Scientist: The target is a NIPSNAP domain-containing protein from an Acidobacteriota bacterium: MGKGMAAIAFFLPLVTQLAAQSQPPAILQIYREALKPGVEAEYDRIESDTARKCAELRCPHAYLGVESLTGPKEIWWFNAYDSVDERKRVADAWAKNRLAFSVLGRNSKRKARLTDKGVNVFADYRQDLSAGPPWLMGHGRYLVISVTRSTQPMNGTVFESDDGTRFFIVAVQTREEATSAAAARTESRVFAVRPLWSYPAEEWIGADPEFWLSGHPSNR

The starting design is a 65-residue minibinder: MPEVHQIRDIISSVRKKGGDSSPISKEELDAIEEYFDNLNYDDLSDEELEELVSIYALALKAYYG

The two are predicted to dock like this:
Amino acid sequence: MGKGMAAIAFFLPLVTQLAAQSQPPAILQIYREALKPGVEAEYDRIESDTARKCAELRCPHAYLGVESLTGPKEIWWFNAYDSVDERKRVADAWAKNRLAFSVLGRNSKRKARLTDKGVNVFADYRQDLSAGPPWLMGHGRYLVISVTRSTQPMNGTVFESDDGTRFFIVAVQTREEATSAAAARTESRVFAVRPLWSYPAEEWIGADPEFWLSGHPSNR
Amino acid sequence: MPEVHQIRDIISSVRKKGGDSSPISKEELDAIEEYFDNLNYDDLSDEELEELVSIYALALKAYYG
Repeated sequence: MGKGMAAIAFFLPLVTQLAAQSQPPAILQIYREALKPGVEAEYDRIESDTARKCAELRCPHAYLGVESLTGPKEIWWFNAYDSVDERKRVADAWAKNRLAFSVLGRNSKRKARLTDKGVNVFADYRQDLSAGPPWLMGHGRYLVISVTRSTQPMNGTVFESDDGTRFFIVAVQTREEATSAAAARTESRVFAVRPLWSYPAEEWIGADPEFWLSGHPSNR
Repeated sequence: MPEVHQIRDIISSVRKKGGDSSPISKEELDAIEEYFDNLNYDDLSDEELEELVSIYALALKAYYG
């Protein structure tokens, strides 16, 4: 048994674990839906069931759900990809996981009457337009988001759709921080990350284990 | 395609093991996954789908830990 073979094997697992996020995702899919009045409990049950089933069935891609705290009641859903090729591989992985796909499909149908038809956008990361600390996917307990077509500079990690709509995202840890940041920004809204509705990547959990694992209100 | 009784035997074993007492083999997991890949999900009731989720989740836990 050679020392080099043992060192190589040990090194490979460490390299995989070191693949933490170093920058925002290249492609962000943003799905926004408005929640009808009076259905919050049913919506919560459906989305919590979906997230739990994804964890149990090992769904092929993480996703993040956030709930508006200001303005109209909206739920925004984020899917992130590092490339068009990754987006294709994820689509193929869903096609091969027919049980999970069917479960999510049925829950999506159950949810349909609770919301107004949503808006789906794919937006590209614009490092050249971004300012301040970068937002990493799944990091932060609250998001402050501004949606605009303005070219005025603003703090945030910027994602831009092909129609020129810009999403400026800032992540913070407390509602007080989010309120202060929103007050300093034009056309901004505050969102709470909902861990019970999300299916987090291992790296998101590692960045804030108290929030993802034990921060769940029903688990405390 | 695995025979129905083979799938029943694997499912019974997974339930007895409780996912924590003894792992299943790669071959057993592959058989379960092939069975699930070939089901017609459009014909299943909500209750049937929930049962399938429970079984598959137990198999995954038995294999991955």

Where do they meet?

Colleague: On a helical surface of the target, where hydrophobic Leu57, Leu99 and Val103 lie among charged residues, including Lys53, Arg58, Arg98, Arg106 and Arg110. The binder covers it with helix 3, the end of helix 2 and the loop between them. All structures and effects here come from computational predictions assessed at the interface, not from measurements.

Scientist: What does the first step, E50K+Y56F in helix 3, do?

Colleague: It is predicted to weaken binding greatly. Binder Glu50 forms a salt bridge with target Lys53, though it sits near the like-charged target Asp49, and binder Tyr56 rests against target Leu57 and Leu99. The variant cannot be placed reliably. Repulsion between the lysines is plausible, but the missing tyrosine hydroxyl could also matter.

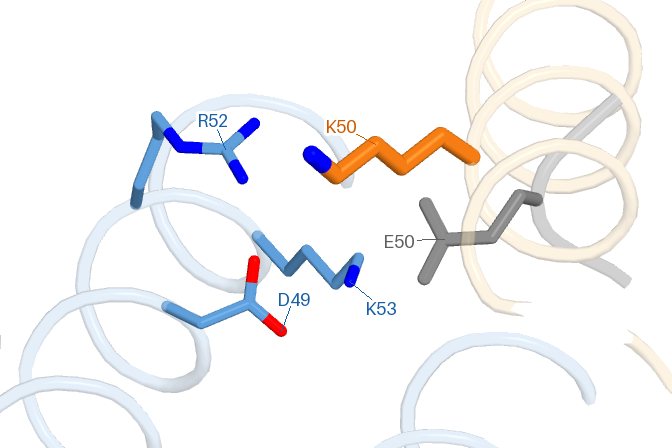
E50K with target Asp49, Arg52 and Lys53, showing the old side chain in gray, the new one in orange and target residues in blue. These views use one predicted model apiece and draw its polar contacts as dashes; the description keeps to bonds found in a majority of the models.

Scientist: And Y41K, in the loop before helix 3?

Colleague: That comes out far behind in the prediction. The binder's tyrosine lies against target Arg98, Leu99 and Ser102, while its backbone hydrogen-bonds to Arg106. With lysine, no dependable binding arrangement emerges, probably because a broad packing surface is lost and a positive charge arrives near two arginines.

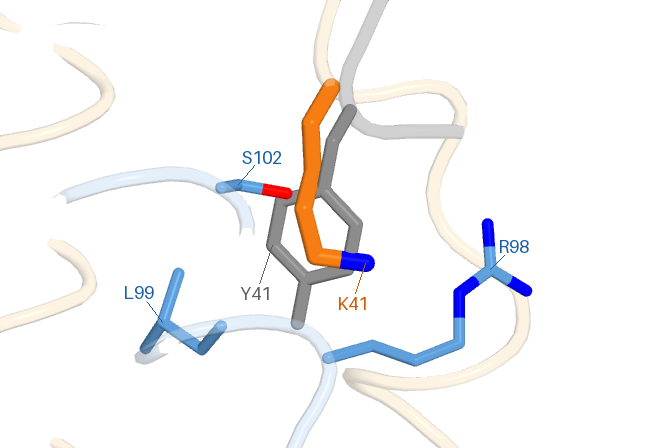
Y41K with target Arg98, Leu99 and Ser102.

Scientist: What about L39Q, in the same loop?

Colleague: It is predicted to be neutral, so the starting design remains the running best. Leucine and glutamine both hydrogen-bond to target Arg98 through the binder's backbone, which may explain why the side chain can change.

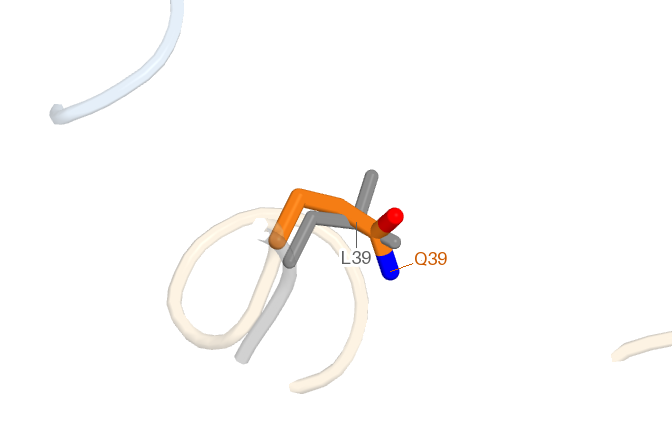
L39Q, with no target residue near enough to draw.

Scientist: How does L49H, in helix 3, fare?

Colleague: It is predicted to strengthen binding and becomes the running best. The leucine packs against target Val103 and Arg106. Histidine keeps both contacts, reaches target Leu99 and adds a hydrogen bond to target Ser102. Its ring seems to suit a spot where a hydroxyl borders hydrophobic side chains.

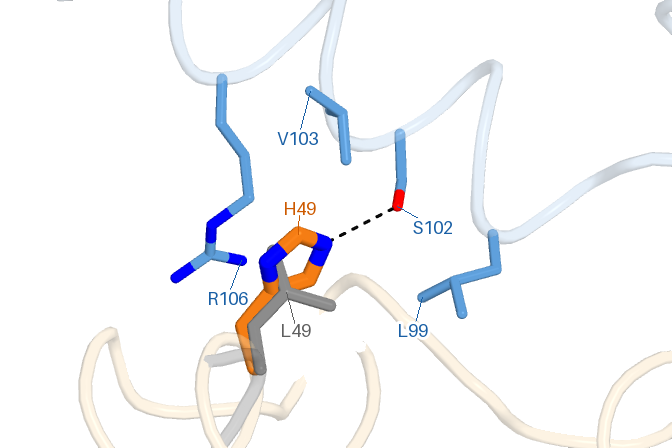
L49H with target Leu99, Ser102, Val103 and Arg106.

Scientist: With His49 in the binder, what does D37S+D46F do?

Colleague: It comes out level in the prediction and is not kept. In helix 2, serine preserves the aspartate's backbone hydrogen bond to target Arg98. In helix 3, phenylalanine gives up salt bridges to target Arg106 and Arg110 and only grazes Arg106. Those bridges may be dispensable, unless the serine offsets their loss.

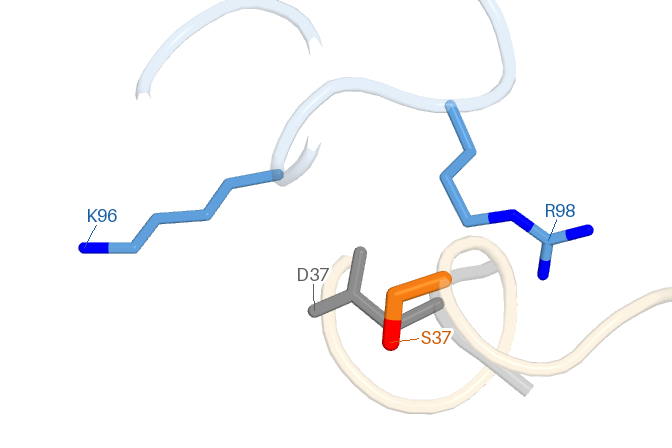
D37S with target Lys96 and Arg98.

Scientist: And V53I+A57L, both in helix 3?

Colleague: The pair is predicted to destabilize the complex. Binder Val53 touches target Lys53, Leu57 and Leu99, whereas isoleucine retains only Lys53. The new leucine adds target Leu57 to the alanine's contact with target Glu56. However, binder His49 loses target Leu99, and binder Leu60 loses target Leu57. The added bulk may prop the helix away from the hydrophobic patch.

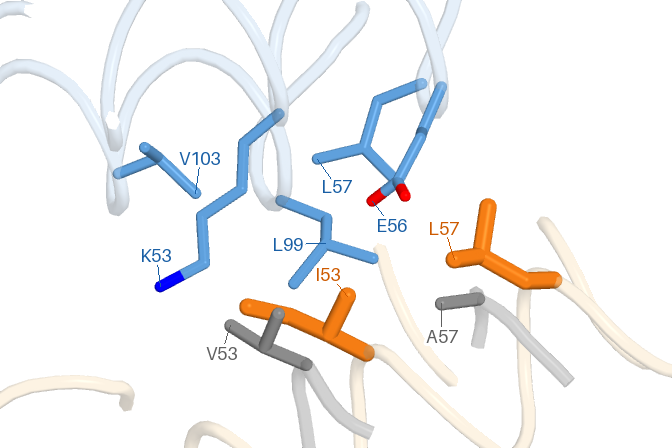
V53I+A57L with target Lys53, Glu56, Leu57, Leu99 and Val103.

Scientist: What happens with D37N+L44V?

Colleague: This step comes out ahead in the prediction, and both mutations join the running best. Binder Asn37 keeps the backbone bond to target Arg98 and adds hydrogen bonds to the backbone of target Lys96 and Arg98. Unlike aspartate, its side chain can donate hydrogen bonds. In the loop, valine keeps the leucine's backbone bond to target Arg106. The contacts point toward the asparagine, but the step does not separate the two.

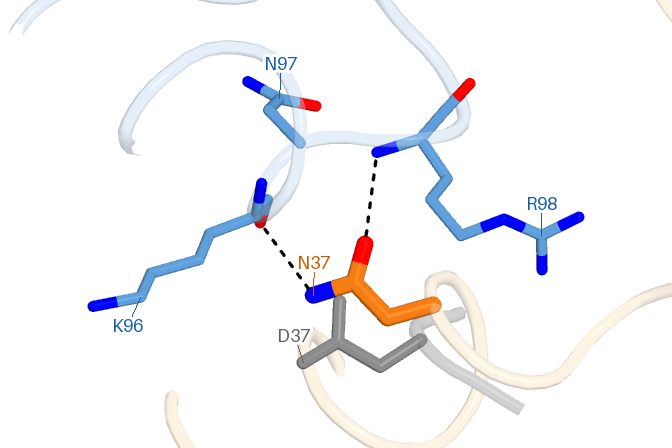
D37N with target Lys96, Asn97 and Arg98.

Scientist: How about L39I+A62L?

Colleague: It is predicted to be beneficial, so both are carried forward. Binder Ile39 makes the same backbone bond to target Arg98 as leucine, and position 62 in helix 3 has no lasting contact with the target before or after. The contacts do not explain this gain.

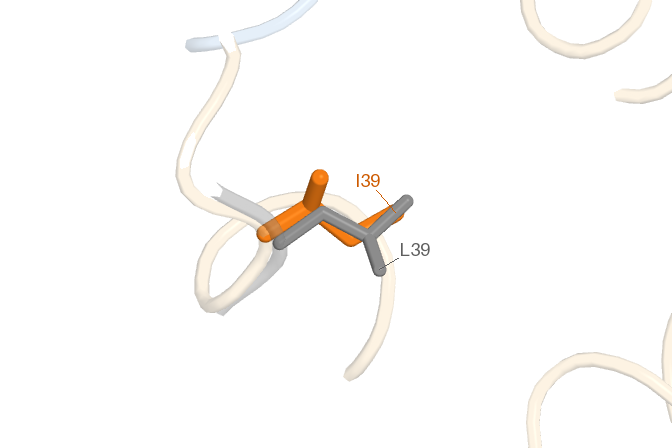
L39I, with no target residue close enough to show.

Scientist: What does D43A+V44L do in the loop?

Colleague: The prediction is essentially unchanged, and the running best stays. Neither aspartate nor alanine at binder position 43 holds on to the target, and restoring leucine at 44 preserves the backbone bond to target Arg106.

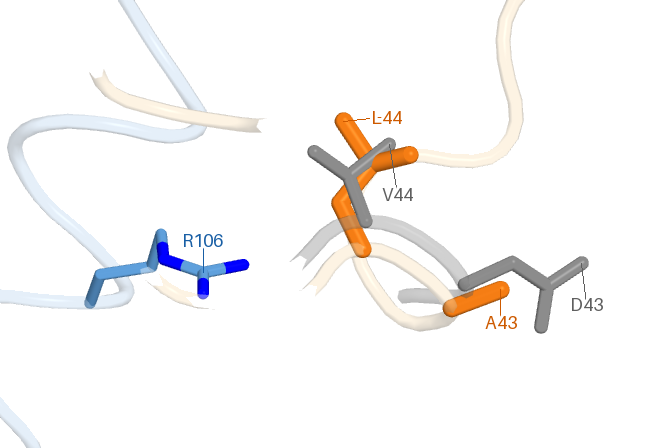
D43A+V44L with target Arg106.

Scientist: And S22I+V44L?

Colleague: That is also predicted to be neutral and is set aside. Binder position 22, in an earlier loop, makes no consistent target contact as serine or isoleucine, and position 44 again keeps its backbone bond. These two steps suggest that valine and leucine serve about equally there.

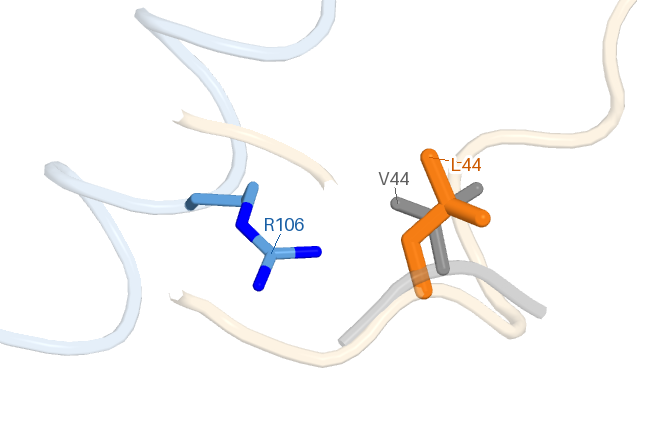
V44L with target Arg106.

Scientist: What comes of V53G+Y64D, in helix 3?

Colleague: It is predicted to destabilize the complex severely. Glycine loses the valine's packing on target Lys53 and scarcely reaches target Leu57 and Leu99. Aspartate trades the tyrosine's packing against target Arg58 for a salt bridge, which does not rescue the pair. Glycine probably leaves a gap and loosens the helix, though losing the aromatic ring may contribute.

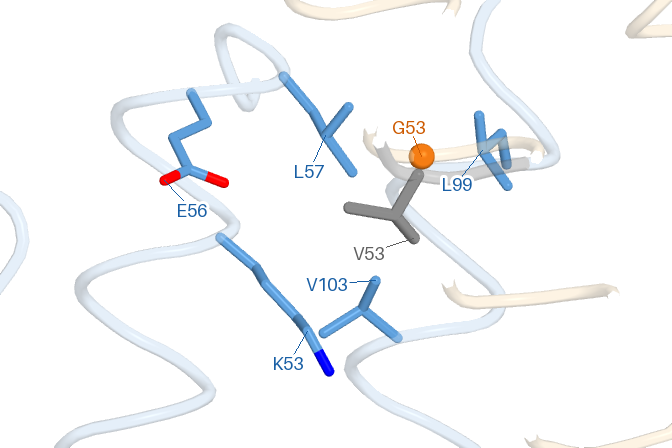
V53G with target Lys53, Glu56, Leu57, Leu99 and Val103.

Scientist: How does D46G+E50A, in the same helix, compare?

Colleague: It comes out behind in the prediction. The salt bridges from binder Asp46 to target Arg106 and Arg110, and from binder Glu50 to target Lys53, disappear. Glycine just brushes Arg106, and alanine makes no stable contact. Binder Ser45 also loses its backbone bond to target Arg106, although binder Asn37 gains packing on target Lys96. Since the step containing D46F tolerates losing the aspartate, the likelier causes are glycine's flexibility or the missing glutamate.

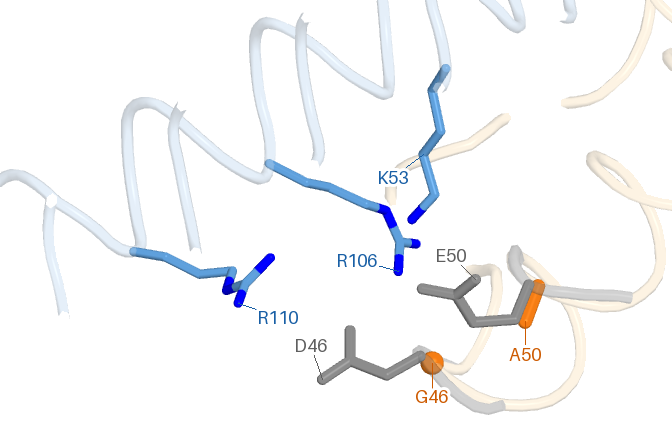
D46G+E50A with target Lys53, Arg106 and Arg110.

Scientist: What about S12A, in helix 1?

Colleague: It makes no appreciable difference to predicted binding and is not kept. Neither serine nor alanine engages the target steadily from there.

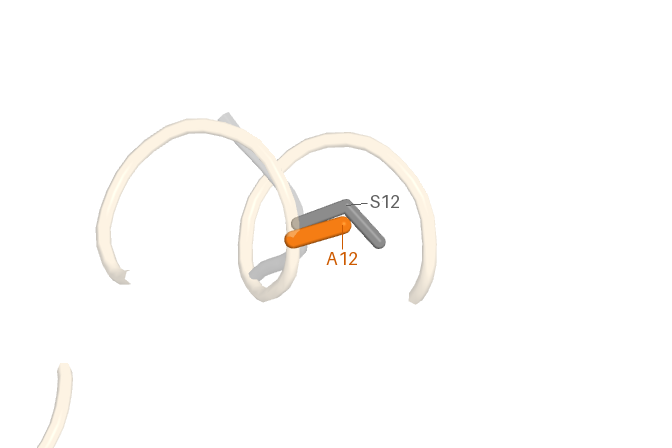
S12A, with no target residue within drawing range.

Scientist: And Y41M+L60W?

Colleague: Together they are predicted to be strongly deleterious. In the loop, methionine keeps the contacts with target Leu99, Ser102 and Arg106 but loses the tyrosine's packing on Arg98. In helix 3, tryptophan keeps the leucine's contact with target Arg58 but loses target Leu57. Binder Tyr64 also comes off Arg58, and a new salt bridge from binder Asp42 to target Lys109 does not compensate. The missing ring at 41, the extra bulk at 60, or both may be responsible.

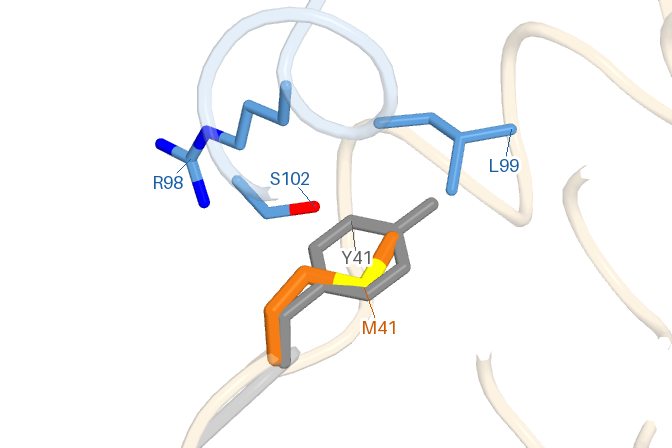
Y41M with target Arg98, Leu99 and Ser102.

Scientist: What does V53F+A57W do?

Colleague: It falls far behind the running best in the prediction. The binder's valine fits against target Lys53, Leu57 and Leu99, and its alanine against target Glu56. With two large aromatic side chains there, no trustworthy placement is found. As with V53I+A57L, this face of helix 3 seems to lie too close to the target for the added bulk.

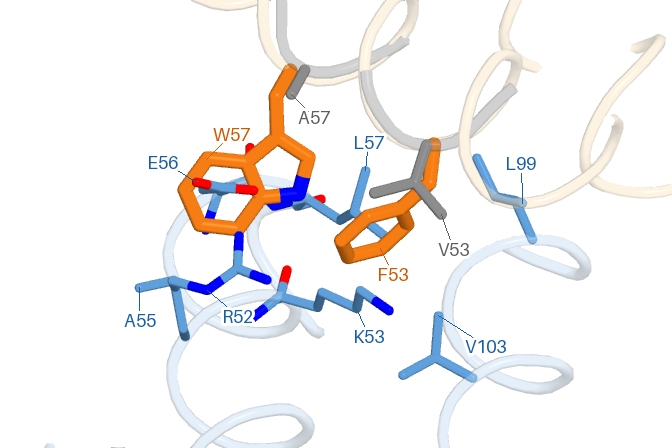
V53F+A57W laid onto the earlier design's pose, with target residues including Lys53, Glu56, Leu57 and Leu99.

Scientist: Which design is best overall?

Colleague: The one carrying D37N+L39I+L44V+L49H+A62L. It comes out far ahead of the start in the prediction, with a confidently modelled interface: MPEVHQIRDIISSVRKKGGDSSPISKEELDAIEEYFNNINYDDVSDEEHEELVSIYALALKLYYG

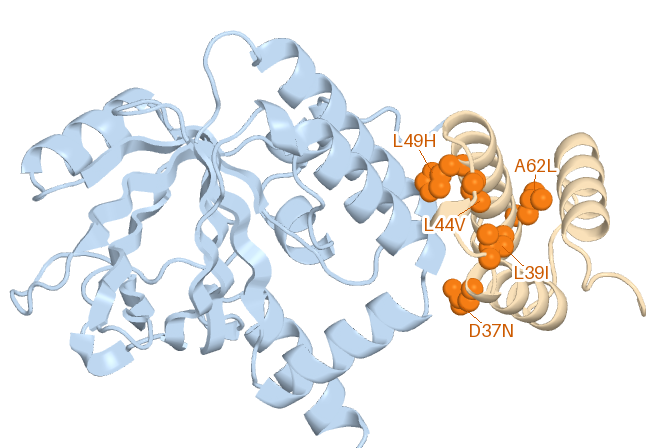
The whole final complex, with the target in pale blue, the binder in pale orange and side chains that differ from the start as orange spheres.

Scientist: So what does this target want from a binder?

Colleague: The predictions favor close packing over target Leu57, Leu99 and Val103, with hydrogen bonds around the edge. At binder position 49 they favor histidine, which both packs and bonds to target Ser102. The evidence from paired mutations is less direct, but it supports compact Val53 and Ala57 in the binder, Leu60 and Tyr64 along the same helix, and Asn37 to reach the target's backbone. It also favors keeping binder Tyr56 on the hydrophobic patch and acidic Glu50 opposite target Lys53.

In the binder's loop, the predictions favor aromatic Tyr41. Positions 39 and 44 bond to target Arg98 and Arg106 through their backbones and accept some side-chain variation. The changes to avoid, several seen only in pairs, are lysine at binder positions 41 or 50, glycine at 46 or 53, enlarging 53 and 57 together, and combining methionine at 41 with tryptophan at 60.